The target is a DUF2642 domain-containing protein from Bacillus.

Target sequence: MEKNYEPRPLTELGDLIGQAILIVCEHGAFEGGLKDISREDIHIEVGEGQVIAVDRSVLDEDLTELYVVEV

Starting antibody Fv, with the heavy chain (HC) and light chain (LC) each numbered sequentially: VH: EVQLVQSGAEVKKPGSSVKVSCKASGGIFGDSGISWVRQAPGQGLEWMGGIFLDYGIPNYAQKFQGRVTITADESTSTAYMELSSLRSEDTAVYYCARSPKDNFRLLDSWGQGTLVTVSS VL: NFMLTQPHSVSESPGKTVTISCTRSSGSVRRSSYYWYQQRPGSAPTTVIYRNSNRPSGVPDRFSGSIDSSSNSASLTISGLKTEDEADYYCQSRDSSSRAFVFGGGTKLTVL

Computed backbone of the complex, before any changes:
């Protein structure tokens, strides 16, 4: 299946829980399933059972580009 | 140290297409992206579009949406820009420029430029 | 979307200081980062300032960059002007909402 990356405003992040996303920010790029959003972090499943926490302080609307990943 | 080498100058007729190549001598791994920027004679720099290399995601300036296609071939360390439906105002020098992995907002290395002349 | 506006030309004598402005048309200048490129005739641009105020290796310390919220502008300052500084200068930023690079119109610096 070919992936498509559809841009989304960062303000829509909360609507994408349960979806595959790509975040490109100053500190790198993170792709995976959006599992949860807490006060401090967002949680992205990047592999089978492997979840990373991305600090919300690195998510700046003017410096972060968000995509939803569609198959 | 790493240089971007572009294909040679082109003379085109209106209505045709041009495809310019941009090869990285040290490979394009480790870069975050390649952008294409043009400069008409006596004019400023105009961003046309770019591509995030690790993901294959192109982004285009609205002015060129529908006429420009930007691709990359990782195996040959070469990026391409194709501009269709050429007209005389597309006469310009076309640059490729790369962004490093740690700063996708910076264009830190530029190709030598490719003159494309569109004339009747 | 925003535009970056630069003066068309500036001139100053050798040894003096010049400042080239880059005014952002909408939204705060502080919510992005700014990059400056030097272009000599017949050559590709090269970076002189990145991320507002940093110099790449090999760029003399007489080149500096700054941000001013009150004028909503970024600035390139060149002190101790030399004739070799005569070039076109472009500011650049990125609009993450449109995923597009934005260039200023360019400034021709003449060193008289």
């Amino acid at each position: 299946m070919e992936k498509n990356y559809e841009p989304r405003p960062l303000t829509e992040l909360g609507d994408l829980i349960g979806q595959a996303i790509l975040i490109v920010c100053e500190h790198g790029a993170f792709e995976g399933g959006l599992k949860d959003i807490s006060r401090e972090d967002i949680h992205i499943e990047v592999g089978e059972g492997q979840v990373i926490a991305v600090d919300r302080s690195v998510l700046d609307e003017d410096l972060t580009e968000l995509y939803v990943v569609e198959v | 140290e790493v240089q971007l080498v572009q294909s040679g100058a082109e003379v085109k007729k209106p209505g045709s297409s041009v495809k310019v190549s941009c090869k990285a001598s040290g490979g394009i791994f480790g870069d975050s992206g390649i952008s294409w920027v043009r400069q008409a004679p006596g004019q400023g720099l105009e961003w046309m579009g770019g591509i995030f290399l690790d993901y294959g995601i192109p982004n285009y300036a609205q002015k060129f949406q529908g006429r420009v296609t930007i691709t990359a071939d990782e195996s040959t360390s070469t990026a391409y820009m194709e501009l269709s439906s050429l007209r005389s105002e597309d006469t310009a020098v076309y640059y490729c420029a790369r962004s490093p992995k740690d700063n996708f907002r910076l264009l830190d290395s530029w190709g030598q430029g490719t003159l494309v002349t569109v004339s009747s | 979307n925003f535009m970056l506006t630069q003066p068309h030309s500036v001139s100053e004598s050798p040894g003096k200081t010049v400042t080239i402005s880059c005014t952002r048309s909408s939204g705060s200048v502080r919510r992005s980062s700014y990059y400056w490129y030097q272009q000599r005739p017949g050559s590709a641009p090269t970076t002189v300032i990145y991320r507002n105020s940093n110099r790449p290796s090999g760029v003399p310390d007489r080149f500096s960059g700054s941000i001013d919220s009150s004028s909503n502008s970024a600035s390139l300052t060149i002190s101790g002007l030399k004739t070799e500084d005569e070039a076109d200068y472009y500011c650049q930023s990125r609009d993450s909402s449109s995923r597009a690079f934005v260039f200023g119109g360019g400034t021709k610096l003449t060193v008289l």

All structures and binding effects here are computed predictions, not measurements.

The first variant is HC Phe52→Arg, in CDR-H2, and the takeaway is that predicted binding deteriorates. The phenylalanine only grazes target Val24, Glu65 and Tyr67, and the arginine variant cannot be placed reliably. A charge may be unwelcome in this partly hydrophobic spot, even with a glutamate nearby. The starting design remains the parent sequence.

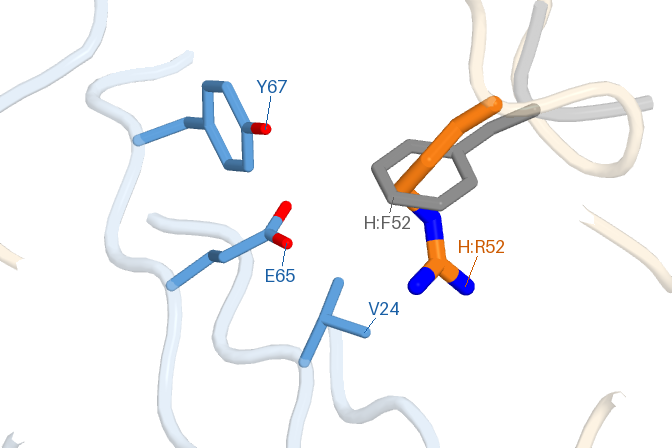
HC Phe52→Arg beside target Val24, Glu65 and Tyr67, with the old side chain gray, the new one orange and target residues blue. Here and below, any dashes link polar atoms that lie close in one sampled model; the discussion ignores those that don't recur across predictions.

The modeled complex suggests that HC Phe104→Tyr, in CDR-H3, tightens binding. The ring still rests on target Val24 and Glu65, and the residue now also contacts Cys25 and hydrogen-bonds to the Leu63 backbone. HC Phe52 also settles against target Val24. The hydroxyl probably adds a polar anchor without sacrificing aromatic packing, and the change is carried forward.

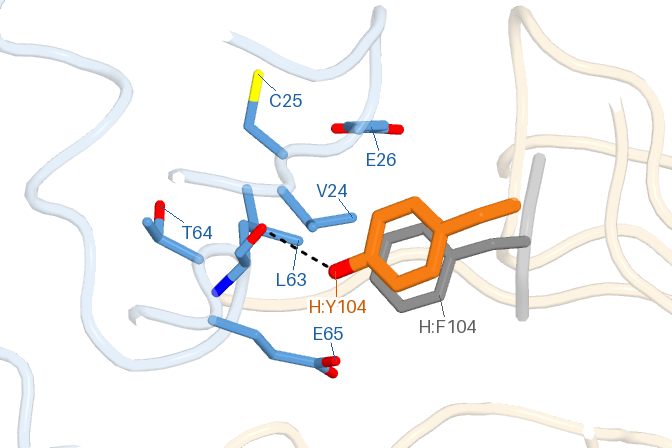
HC Phe104→Tyr near target Val24, Cys25, Leu63 and Glu65.

With HC Asp102→Ser, also in CDR-H3, the antibody is predicted to associate less readily than the parent sequence. The aspartate brushes target Glu26 and His27, the serine only Glu26, and LC Ser96 gains contact with target Leu63. These small shifts do not explain the loss. The variant is dropped.

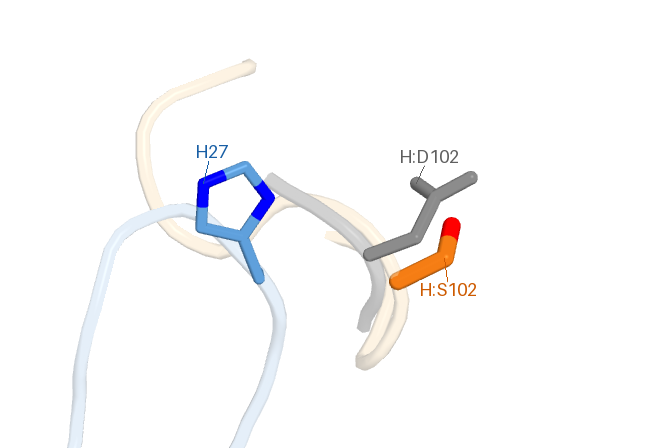
HC Asp102→Ser next to target His27.

The thing to know about LC Arg94→Val, in CDR-L3, is that it greatly weakens the predicted interaction. The arginine forms a salt bridge with target Glu65, which a short, neutral valine cannot do. That lost pairing is the likely cause, though the variant gives no trustworthy structure to check. Arginine stays.

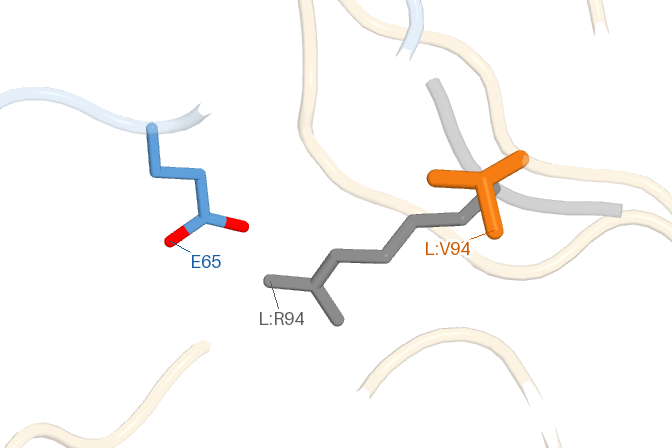
LC Arg94→Val with target Glu65.

For HC Tyr104→Leu, the upshot is that computed binding deteriorates. Leucine merely skims target Val24 and Glu26, giving up the tyrosine's packing and its hydrogen bond to the Leu63 backbone. It seems to lack both the reach and the polar tip, and a new contact between HC Arg105 and target Glu26 does not compensate. Tyrosine is retained.

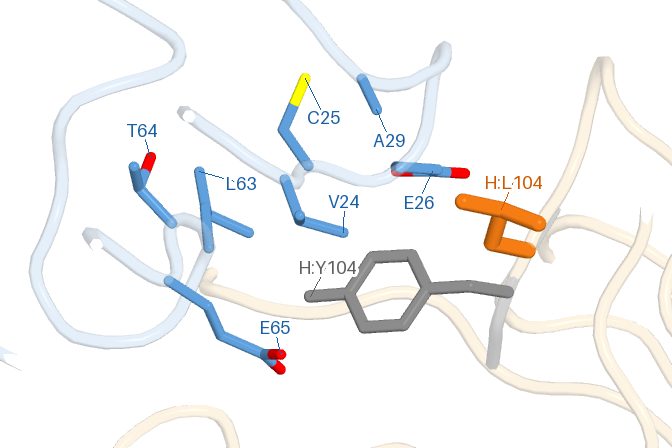
HC Tyr104→Leu near target Val24, Glu26, Leu63 and Glu65.

Modeling suggests that HC Tyr104→Trp loosens binding relative to the parent sequence, so it is not kept. The variant's placement is too uncertain to read contacts from. Aromatic character alone is apparently insufficient: the indole may be too broad here, and it has no hydroxyl to offer the target's Leu63 backbone.

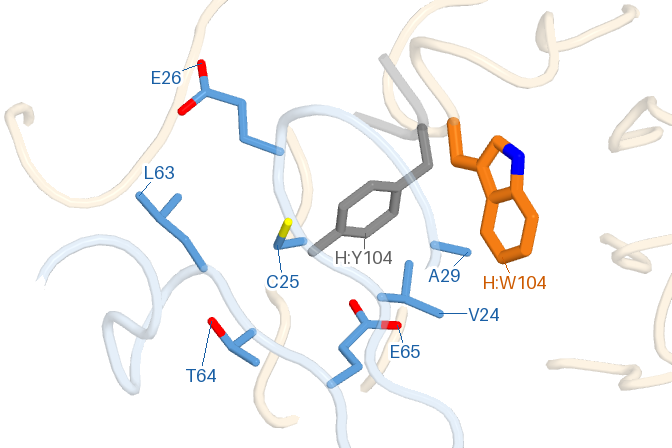
HC Tyr104→Trp beside target Val24, Cys25, Leu63 and Glu65.

The LC Arg99→Tyr variant, in CDR-L3, is expected to associate far less readily than the parent sequence. The arginine lies against target Pro7, Glu65 and Tyr67 and hydrogen-bonds to Tyr67 and the backbones of Arg8 and Leu66. No dependable binding geometry emerges with tyrosine, so disruption of that network is only an inference. Arginine remains.

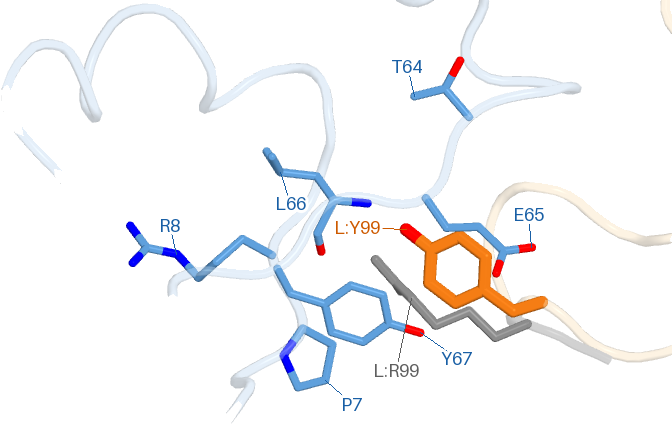
LC Arg99→Tyr, laid onto the earlier design's pose, near target Pro7, Arg8, Glu65, Leu66 and Tyr67.

Made together, HC Asn103→Asp in CDR-H3 and LC Ser96→Ala in CDR-L3 weaken the predicted interaction. The asparagine lightly touches target Glu26, which an aspartate might repel. The serine contacts target Asp62 and Glu65, hydrogen-bonding to Glu65 and the Asp62 backbone, and alanine lacks its hydroxyl. The variant cannot be positioned with confidence, and either change or both could be responsible. Neither is kept.

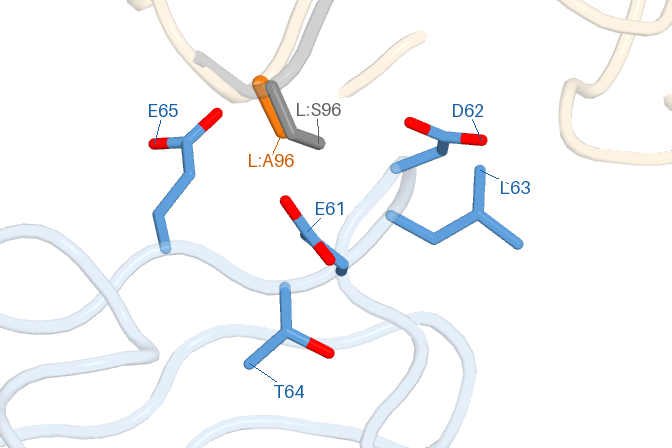
LC Ser96→Ala alongside target Glu61 through Glu65.

For HC Asp102→Ser combined with HC Arg105→Trp, both in CDR-H3, the takeaway is that predicted binding improves greatly. Position 102 still only brushes target Glu26 and His27. The arginine touches target Leu63 and hydrogen-bonds to the Asp62 backbone, whereas the tryptophan spreads across Val24, Cys25, Glu26 and Glu65. Meanwhile, LC Ser96 loses its bond to the target's Asp62 backbone, and LC Arg99 its packing against target Tyr67.

Since the serine alone does worse in the same parent sequence, the gain points to the tryptophan, probably through the surface its broad ring buries. Whether it needs the serine is untested. Both changes are carried forward.

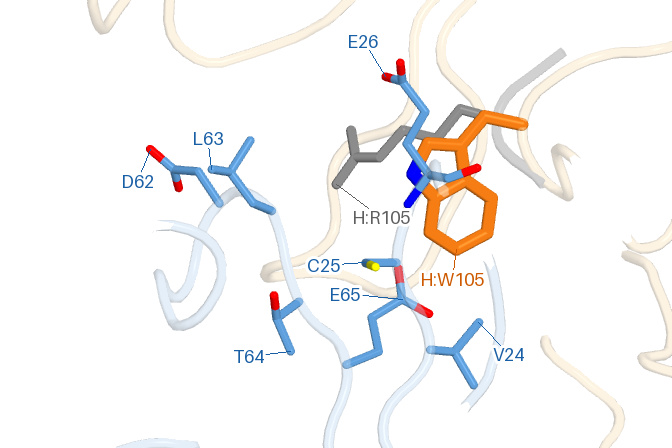
HC Arg105→Trp with target Val24 through Glu26 and Asp62 through Glu65.

The modeled complex suggests that HC Tyr104→Arg leaves binding about the same. With HC Trp105 next door, the tyrosine now lies on target Val24 and Ala29 and no longer bonds to Leu63. Arginine keeps the Val24 contact, plausibly through its long aliphatic stem, and makes a main-chain hydrogen bond to the target's Glu26 backbone, which requires no particular side chain. The parent sequence keeps tyrosine.

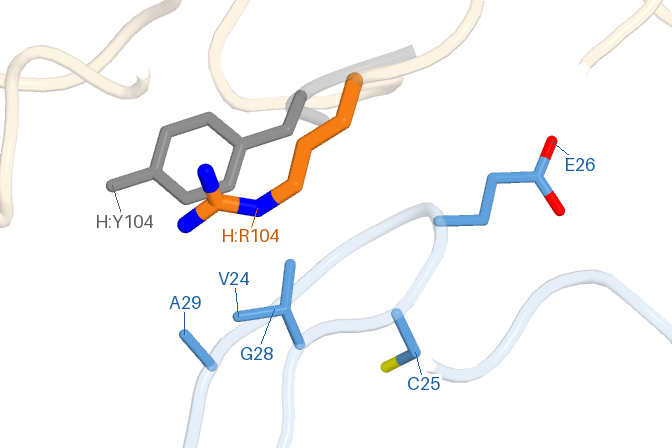
HC Tyr104→Arg near target Val24, Glu26 and Ala29.

LC Arg99→Tyr returns in the current parent sequence, and the variant is predicted to associate far less readily. Tyrosine preserves the contacts with target Pro7 and Glu65 and the bonds to the Arg8 and Leu66 backbones, but trades the Tyr67 hydrogen bond for packing. With so much retained, the penalty may reflect that bond or the loss of positive charge beside Glu65. The change is again discarded.

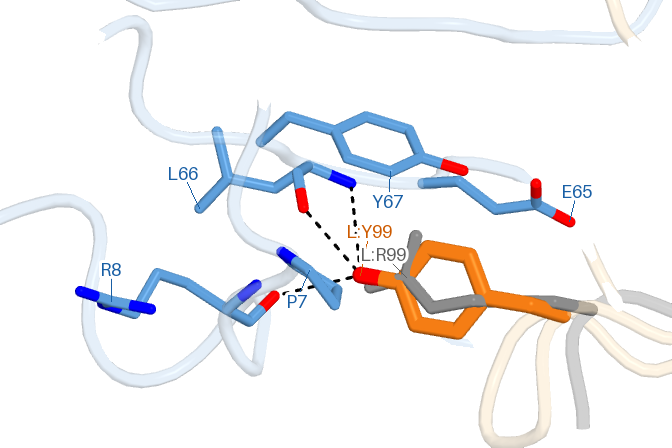
LC Arg99→Tyr among target Pro7, Arg8, Glu65, Leu66 and Tyr67.

The thing to know about HC Tyr55→Val, in CDR-H2, is that it sharply weakens the computed interaction. The tyrosine spans target Tyr5, Leu22, Ala29 and Glu31, while valine reaches only Leu22. LC Arg99 regains packing against target Tyr67, but valine appears too small to cover this stretch of strands. Tyrosine stays.

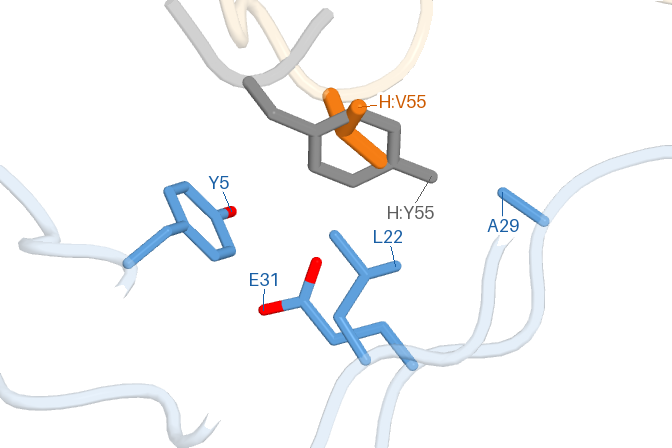
HC Tyr55→Val with target Tyr5, Leu22, Ala29 and Glu31.

For HC Ile57→Trp, in the same loop, the upshot is that predicted binding deteriorates severely. Isoleucine sits against target Tyr5 and Tyr67. Tryptophan instead contacts Asn4 and Tyr5, and HC Phe52 comes away from target Val24. The larger ring probably cannot fit the same space and disturbs its neighbors, so isoleucine is retained.

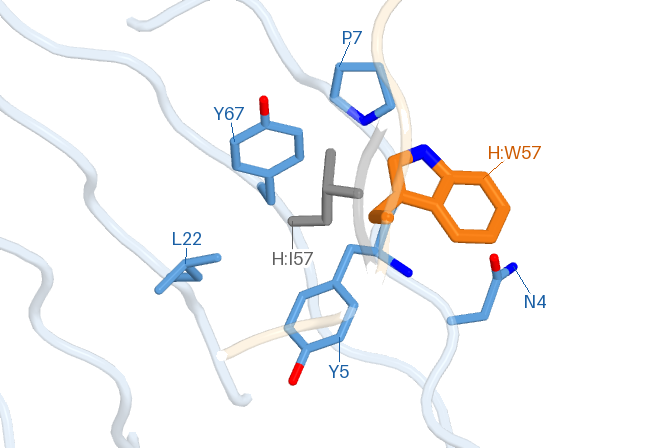
HC Ile57→Trp beside target Asn4, Tyr5 and Tyr67.

Modeling suggests that HC Phe29→Ser, in CDR-H1, tightens binding. Neither residue makes a lasting contact with the target, although HC Tyr104 gains packing against target Glu26. An indirect effect on loop conformation is possible, but the contacts do not establish a cause. Serine joins the parent sequence.

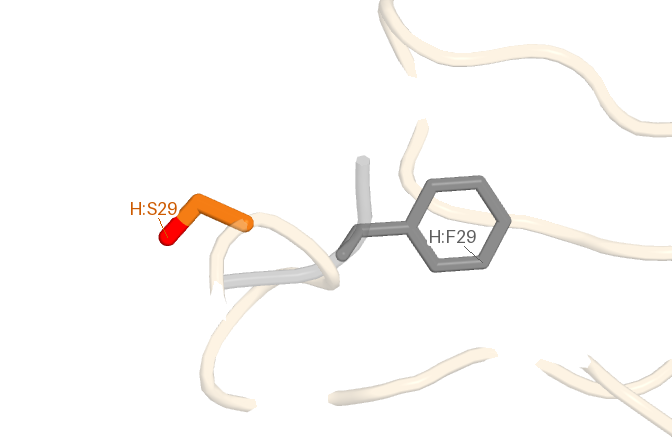
HC Phe29→Ser, with the old binder laid onto the new pose and no target residue close enough to draw.

The HC Pro58→Thr variant, in CDR-H2, is expected to associate about as readily as the parent sequence. Neither proline nor threonine consistently touches the target, which fits the neutral result. Proline remains.

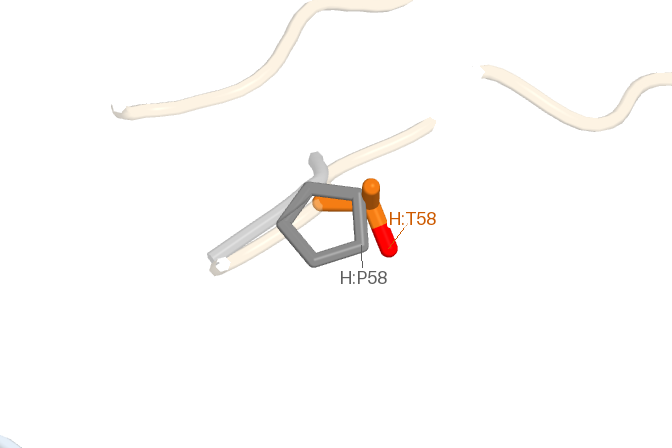
HC Pro58→Thr, with no target residue near enough to show.

The point about LC Ser96→Arg is that it greatly weakens the predicted interaction. Serine nestles against target Asp62, Leu63 and Glu65 and hydrogen-bonds to Glu65. Arginine loses that bond and the Leu63 contact, while gaining a salt bridge to Asp62, a bond to the Glu61 backbone and contact with Thr64.

The effects spread: HC Phe52 meets target Tyr67, HC Asn103 meets target Glu26, and HC Trp105 bonds to the target's Leu63 backbone. However, HC Tyr104 loses its packing and backbone bond with target Glu26, and LC Arg31 loses its salt bridge to target Asp60. The long side chain seems to force a rearrangement that costs more than the new contacts return, so serine is kept.

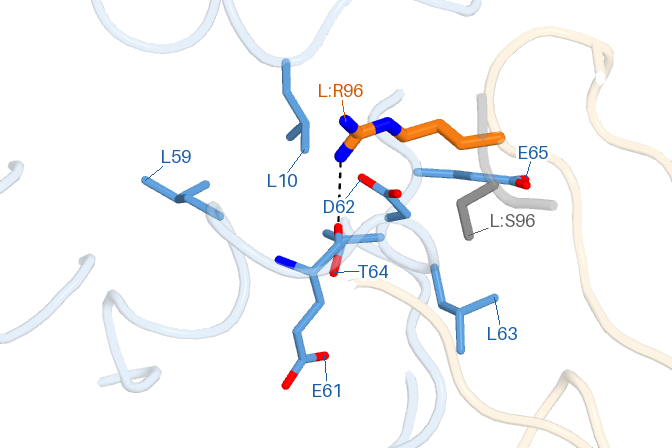
LC Ser96→Arg alongside target Glu61 through Glu65.

The best design overall carries HC Phe29→Ser, Asp102→Ser, Phe104→Tyr and Arg105→Trp, and is predicted to bind far better than the start, with a confidently modeled interface.

Final sequence: VH: EVQLVQSGAEVKKPGSSVKVSCKASGGISGDSGISWVRQAPGQGLEWMGGIFLDYGIPNYAQKFQGRVTITADESTSTAYMELSSLRSEDTAVYYCARSPKSNYWLLDSWGQGTLVTVSS VL: NFMLTQPHSVSESPGKTVTISCTRSSGSVRRSSYYWYQQRPGSAPTTVIYRNSNRPSGVPDRFSGSIDSSSNSASLTISGLKTEDEADYYCQSRDSSSRAFVFGGGTKLTVL

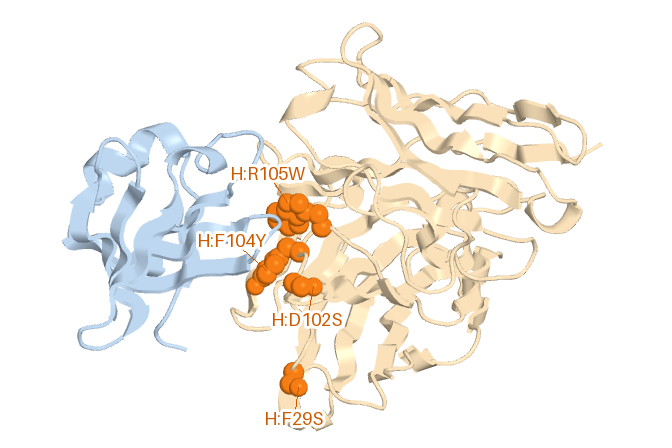
The whole final complex, with the target pale blue, the binder pale orange and side chains that differ from the start as orange spheres.

Against this target, the predictions favor a heavy chain that covers the strands with well-fitted, largely hydrophobic side chains. That means a broad ring at HC 55 over target Tyr5, Leu22 and Ala29, a compact isoleucine at HC 57 against target Tyr5 and Tyr67, and phenylalanine at HC 52 by target Val24. Tryptophan at HC 105, tested only alongside HC Ser102, covers target Val24 through Glu26 and Glu65. HC 104 suits tyrosine, though arginine does about as well once HC Trp105 is present. Away from the interface, serine is favored over phenylalanine at HC 29.

From the light chain, the predictions favor positive and polar partners for the target's acidic residues. Target Glu65 is central, pairing with LC Arg94, hydrogen-bonding to the small LC Ser96 and lying against LC Arg99. In the final model, LC Arg31 also pairs with target Asp60, and LC Ser33 and Tyr35 bond to target Glu26, though these positions are untested. The predictions argue against giving up the arginines at LC 94 and 99, shrinking HC 55, placing arginine at HC 52, using leucine or tryptophan at HC 104, and adding bulk at HC 57 or LC 96, even when that bulk makes new contacts.